# A minibinder against a Streptomyces GNAT family N-acetyltransferase

The binder covered a surface of this Streptomyces GNAT family N-acetyltransferase where arginine-rich helices meet a sheet bearing exposed tyrosines and aspartates. All structures and binding changes described here were computed, and none was checked by experiment.

Target sequence: MLAVGRPGQGVPAQCPDDRAVRLPLLSHPTLSTIRRGSEADWHFIDAFHRGCCPESLLRRWGRSRITRRDISRLLAHSTIWIGLDADGAPLGIVSAGFVSREAGVVDLGLQVADAHQRRGIGTLLARHAADHARRRGAHTLTAYLHAANTPMLRLLDRLGPAAHTRHGTYLDVRILLGERPTTGRRP

Starting binder, 65 residues: MKKLPVHVRYSPGAIHINLENEEEAEEEDFEEIEEKLEELREKVEEELDKDPNIGFFIYKVEIEV

A model of the two together, with the target as the first chain:
Amino acid sequence: MLAVGRPGQGVPAQCPDDRAVRLPLLSHPTLSTIRRGSEADWHFIDAFHRGCCPESLLRRWGRSRITRRDISRLLAHSTIWIGLDADGAPLGIVSAGFVSREAGVVDLGLQVADAHQRRGIGTLLARHAADHARRRGAHTLTAYLHAANTPMLRLLDRLGPAAHTRHGTYLDVRILLGERPTTGRRP
Amino acid sequence: MKKLPVHVRYSPGAIHINLENEEEAEEEDFEEIEEKLEELREKVEEELDKDPNIGFFIYKVEIEV
Repeated sequence: MLAVGRPGQGVPAQCPDDRAVRLPLLSHPTLSTIRRGSEADWHFIDAFHRGCCPESLLRRWGRSRITRRDISRLLAHSTIWIGLDADGAPLGIVSAGFVSREAGVVDLGLQVADAHQRRGIGTLLARHAADHARRRGAHTLTAYLHAANTPMLRLLDRLGPAAHTRHGTYLDVRILLGERPTTGRRP
Repeated sequence: MKKLPVHVRYSPGAIHINLENEEEAEEEDFEEIEEKLEELREKVEEELDKDPNIGFFIYKVEIEV
């Protein structure tokens, strides 16, 4: 119904005006659900990206227009998590794909809907994907982004200690996800 | 004729193909540059289709405009 705030928020009376109720400080996520995506979500994922502006796509994908092949490749090589509002509308999509030939390394991709950026949705999605990847054996997260993408750099810094490698106007970022128990083998 | 270095990075999340030094491109060449980057992308995608075991890679190449 209303966007749900943080704990401690009282039940509003039947008053449609909730301005007397302050939502908690972390409170105003419109994010209602995070669910795993699959091949069945192809059209949903495609439609989400077609609603993003070319500049937002360029920052995440390296091109201002993405193709059916791009989406199919993402689905084939990554675990996809979709953030939804209470009405089932997509707020953001995060991908976590293990890098073949680099044991324990996961590549992160994140797209948040233009109207919903800078509201903590990206951080919640990225943490969800990183936590899942860590449980699956990841020790390092990698991402590739334009060096001017300060919001994404700040988001990535929240996930763990980070190292940057510059490639022209782009950065390859590597983040330690913490030490994981292994079966006594080292990479 | 001018040679422009290009950085290619393949990962599970995306294929990035970017000019290394964007300031070296003249506005009059942007359309040709875009065409050549798309041609390069098609070649990268063809190689990925041929080799299901190809892993993450980064390399440099040049295009001419």

In the starting model, the binder's first two strands lay against target D107, Y144 and Y170, while its helix faced target R63, R69 and R73. Each round edited the best design so far, called the baseline.

## The strands and their surroundings

Judged against the starting baseline, Y59R conferred no real change in predicted binding and was not kept. Neither tyrosine nor arginine at this position on the binder's third strand made a lasting contact with the target, although a backbone hydrogen bond from binder G13 to target R60 disappeared.

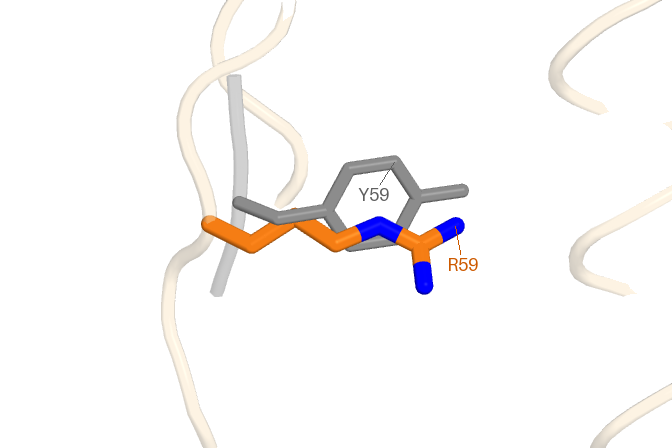
Binder edit Y59R, with the old side chain gray and the new one orange; target residues, blue in close-ups, are too distant to appear here. In every panel, a dashed line is a polar contact in that particular model; the text goes by what most predictions agree on, which may be fewer bonds.

The R9V/N18F variant was set against the baseline, and its predicted binding was inferior. On the first strand, binder R9 had formed salt bridges with target D107 and D172 and a hydrogen bond to T142; valine kept only the packing on target Y144. On the second strand, phenylalanine replaced binder N18's hydrogen bond to target Y170 with packing against Y144 and Y170. Nonpolar contact probably could not repay the lost polar bonds, though the two edits were not separated.

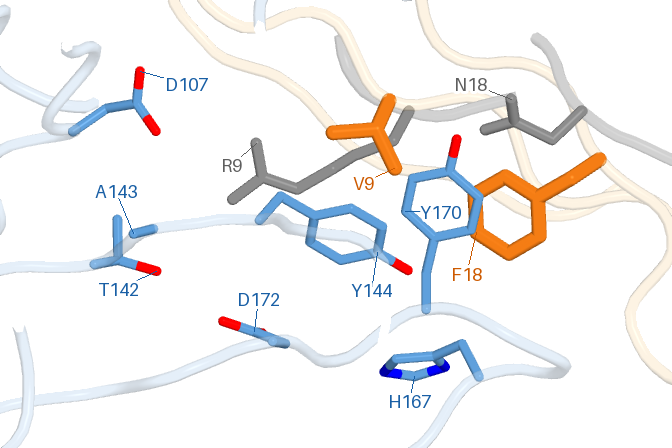
R9V/N18F beside target D107, T142, Y144, Y170 and D172.

E22Y was modelled as an affinity-reducing change. The binder's loop glutamate had only grazed target T169, and tyrosine found no stable partner, so the contacts offered little explanation.

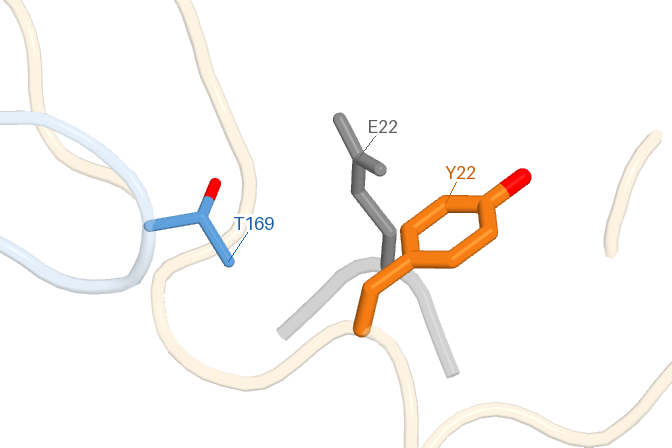
E22Y near target T169.

The calculations indicated that S11N/I15E disfavored complex formation, and the variant could not be placed reliably. Binder S11, on the first strand, had hydrogen-bonded to target D107, while I15, on the second, brushed target W61 and R73. Asparagine may have been too long for the serine's site, or glutamate may have unsettled a nonpolar strand position.

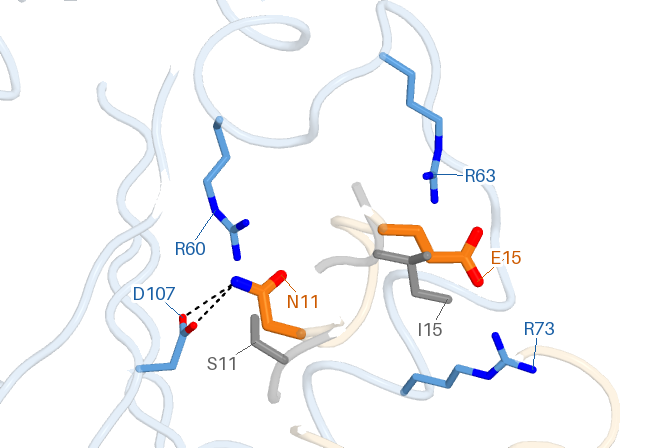
S11N/I15E with target R60, R63, R73 and D107.

## The helix and the loop beyond it

L48G was likely neutral for predicted binding, and the baseline stood. The binder's helical leucine had made only glancing contact with target R73, so glycine apparently removed little from the interface.

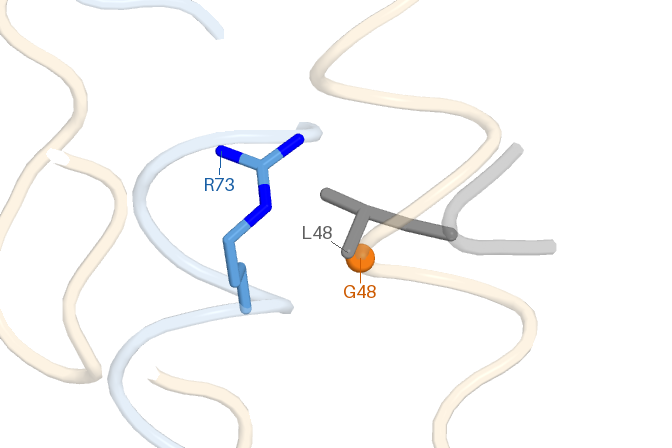
L48G near target R73.

Judged against the baseline, N53K/V61A conferred greatly improved predicted binding, and both edits were carried forward. Neither original residue had held a target contact. The new loop lysine just reached target H77, and the third-strand alanine stayed out of contact.

Elsewhere, binder Y10, P12 and H16 gained packing on target R73, L74 and Y170, respectively, while hydrogen bonds to target Y144 and R60 and packing on G97 were lost. An indirect adjustment of the binder's fit seems plausible, but neither edit can take the credit alone.

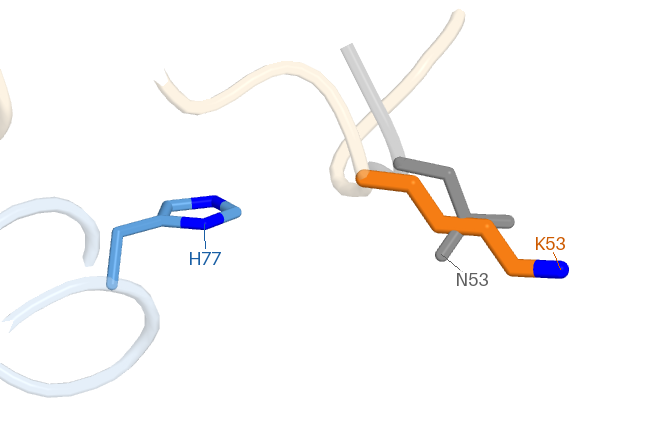
N53K near target H77, with the old binder superposed on the new pose.

Set against this new baseline, R41E was about indistinguishable in predicted binding and was not adopted. On the helix, binder R41 had hydrogen-bonded to the backbone of target G62 while lying against the like-charged target R63. Glutamate made a salt bridge to R63, but the bridges from binder E38 to target R63 and from binder R9 to target D172 vanished. The gains and losses may have cancelled.

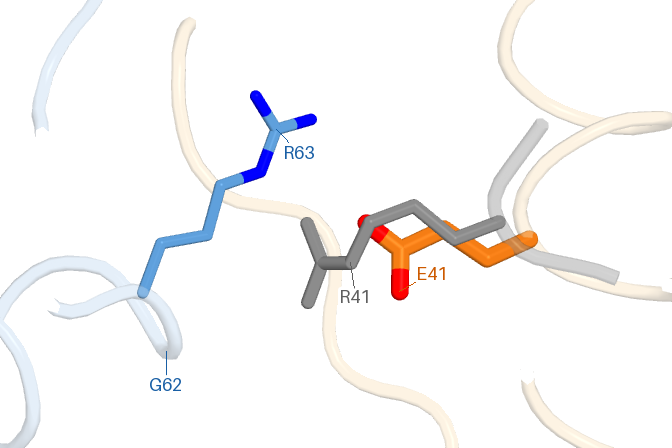
R41E beside target G62 and R63.

## Against the target's sheet

E22Y, tried again on the updated baseline, was a change predicted to reduce affinity. This time both glutamate and tyrosine rested against target G168 and T169, while binder D49 lost its packing on target R69. The local contacts again left the penalty unexplained.

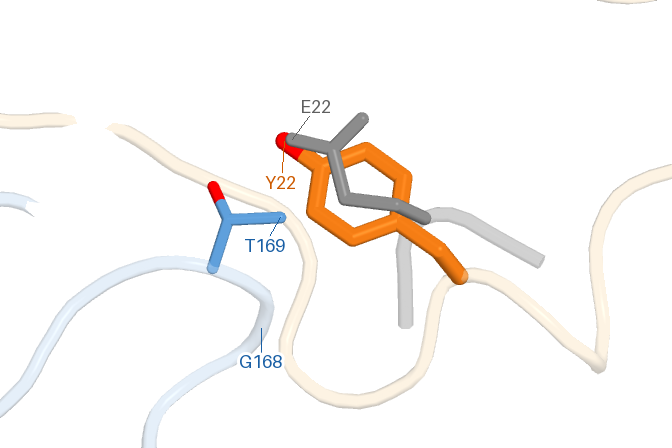
E22Y beside target G168 and T169.

The calculations indicated that F56L disfavored complex formation. On the binder's third strand, phenylalanine had spanned target V99 and D107, whereas leucine reached only V99. Binder contacts with target R69, L74 and H77 also fell away, suggesting that the broad ring helped seat the neighboring interface.

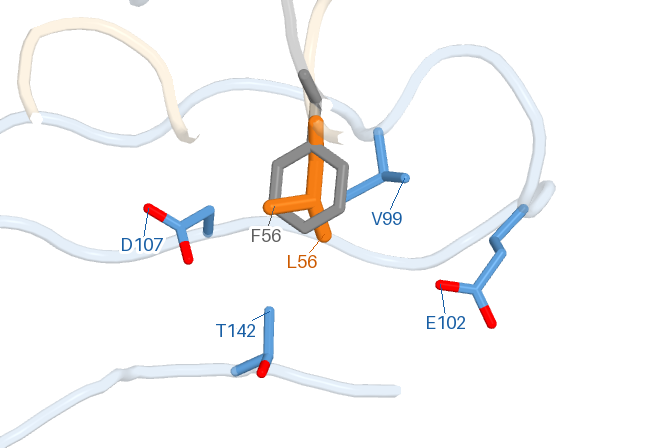
F56L with target V99, E102, D107 and T142.

N18W was predicted to be strongly detrimental to binding, and gave no dependable pose. In the baseline, binder N18 hydrogen-bonded to target Y144 and the backbone of H167 while lying against Y170. Tryptophan was probably too bulky and could not reproduce the small amide's bonds, a reading consistent with the earlier variant containing N18F.

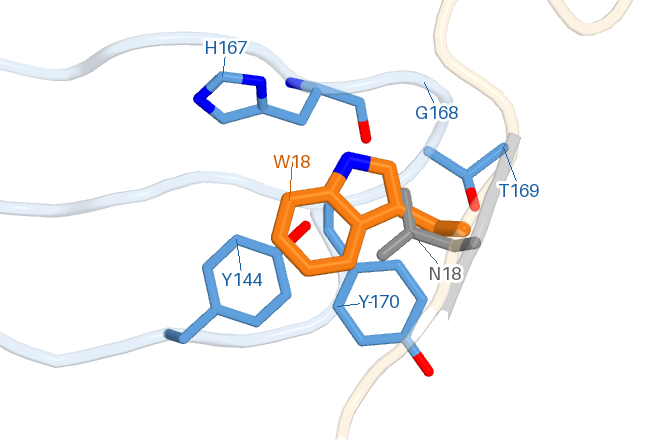
N18W, overlaid on the baseline pose, with target Y144, H167 and Y170.

## The loops around target H77

Relative to the baseline, P52F conferred greatly diminished predicted binding, with no convincing placement of the binder. The backbone of binder P52 had hydrogen-bonded to target H77. Proline restricts backbone geometry, so it may have held this loop in a shape that phenylalanine could not maintain.

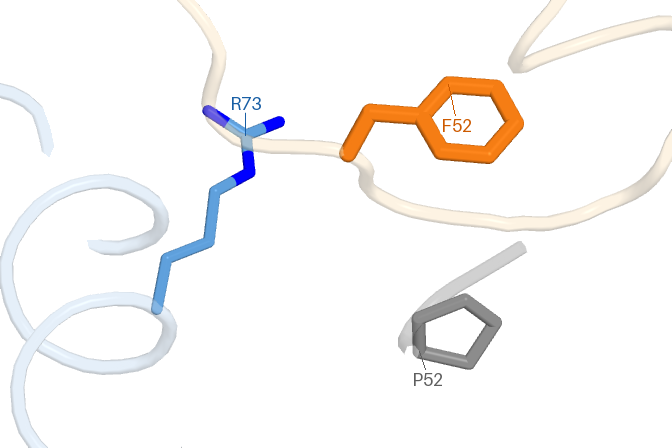
P52F, overlaid on the baseline pose, near target R73.

When K53N/G55F was set against the baseline, its computed binding was far inferior. Restoring asparagine at binder position 53 removed a light touch on target H77. Binder G55 had also skimmed H77, whereas phenylalanine lay against target V99 and S100. The binder shifted and lost the packing on target R73, L74 and Y170 that had arrived with N53K/V61A. The new ring may have displaced it, but the reversion could also have contributed.

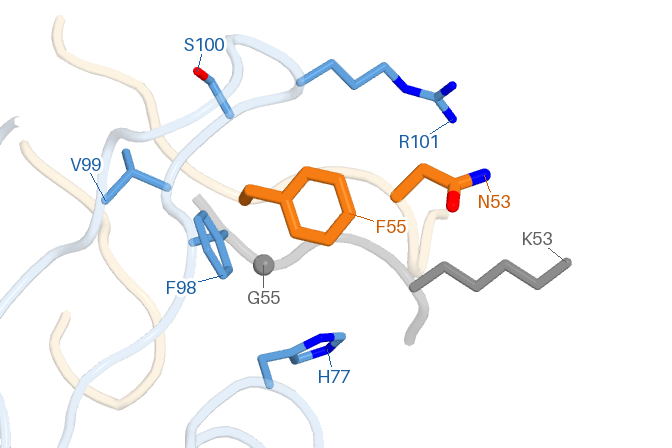
K53N/G55F with target H77, F98, V99, S100 and R101.

P12F was modelled as an affinity-enhancing change and joined the baseline. In the turn between the binder's first two strands, proline had contacted target L74 and H77; phenylalanine kept both and extended to G97 and D107. Binder G13 and I15 gained contacts with target R63 as binder E38 and R41 gave some up. The larger ring probably filled the space between the target's helix and sheet more completely.

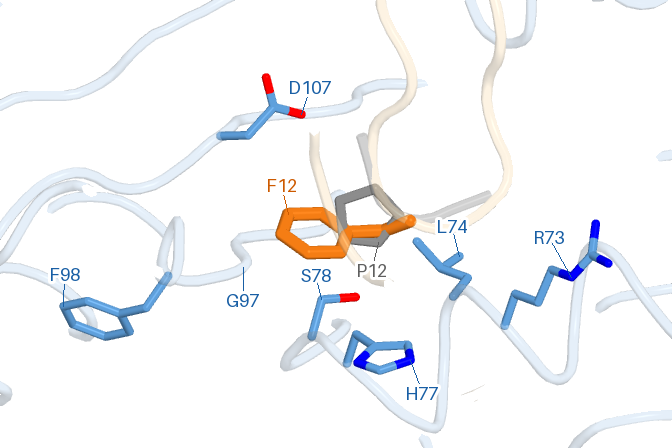
P12F among target L74, H77, G97 and D107.

## Polar contacts on the strands and helix

The calculations indicated that H16F strongly disfavored complex formation, leaving the pose uncertain. On the second strand, binder H16 had nestled against target G62, Y144 and Y170 and hydrogen-bonded to the G62 backbone. Phenylalanine offers a ring but no nitrogen for that bond, so the site probably needed histidine's polarity or its smaller size.

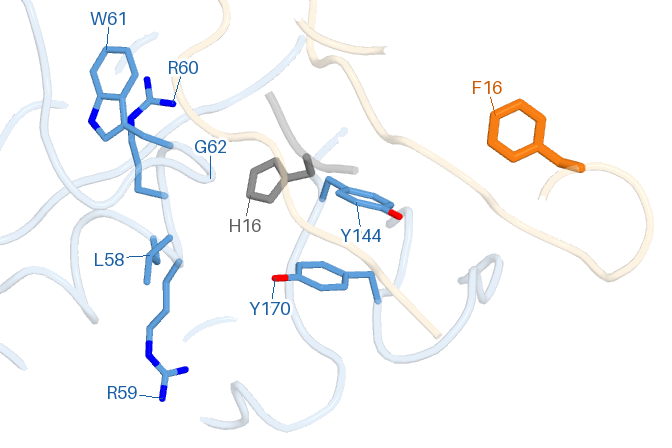
H16F, overlaid on the baseline pose, with target W61, G62, Y144 and Y170.

R9A/I54L was expected to be highly detrimental to binding relative to the baseline. Like valine earlier, alanine at binder position 9 retained packing on target Y144 but lost the polar bonds to D107, D172 and T142. The pose moved, and binder F12 left target L74. Either residue at binder loop position 54 only grazed target H77, making the missing arginine the likelier cause, although its removal was never tested alone.

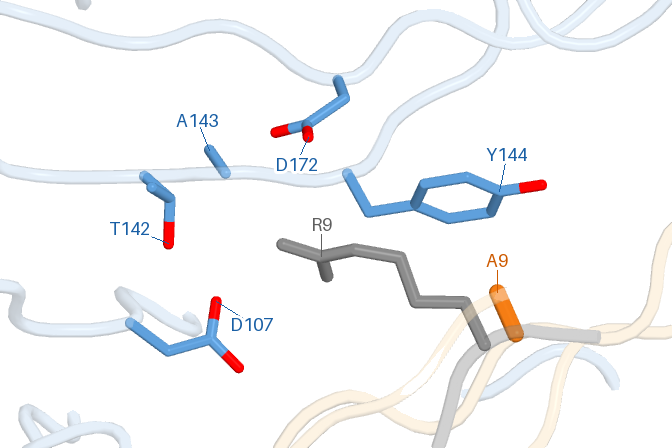
R9A with target D107, T142, Y144 and D172.

Judged against the baseline, D49Y/F56L conferred much weaker predicted binding, and no reliable pose emerged. On the helix, binder D49 had formed salt bridges with target R69 and R73, which neutral tyrosine cannot make, and binder F56 had covered target V99 and D107. F56L alone had carried a smaller penalty on an earlier baseline, so losing the acid plausibly added to the damage.

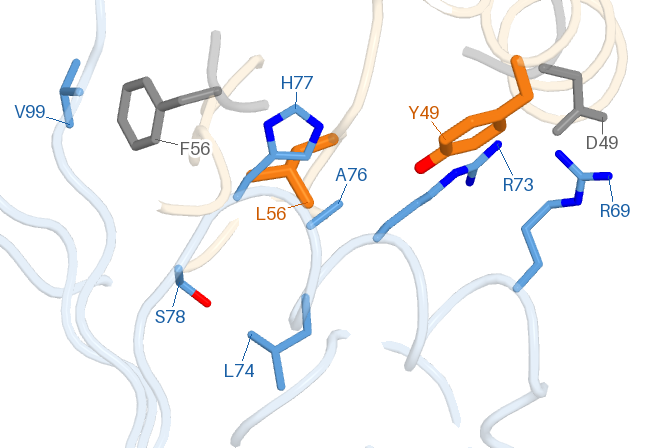
D49Y/F56L, overlaid on the baseline pose, with target R69, R73, H77 and V99.

## The interface as a whole

The best design carried P12F/N53K/V61A and was predicted to bind far better than the start, with a confidently modelled interface.

Final binder: MKKLPVHVRYSFGAIHINLENEEEAEEEDFEEIEEKLEELREKVEEELDKDPKIGFFIYKAEIEV

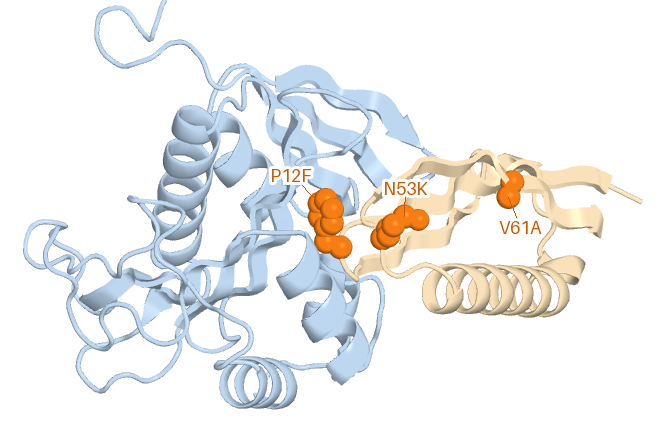
The final complex, with the target pale blue, the binder pale orange and the side chains changed from the start as orange spheres.

The predictions favor a binder that meets this target's sheet with specific polar groups: arginine at position 9 for target D107 and D172, histidine at 16 for the target G62 backbone, and a small amide at 18 for target Y144 and H167. They favor aromatic rings at binder position 12, between target L74, H77 and G97, and at 56, over target V99 and D107. Acids at binder positions 45 and 49 complement the target's arginines, though 45 was never edited and 49 only in a pair.

The models also support keeping binder K53 and A61 together, along with P52 and E22 and, on evidence from paired edits, S11, I15 and G55. Binder positions 41, 48 and 59 tolerated the substitutions tried. What the predictions chiefly discourage is trading a well-placed polar side chain for a hydrophobic one, or adding bulky rings to the loop that follows the binder's helix.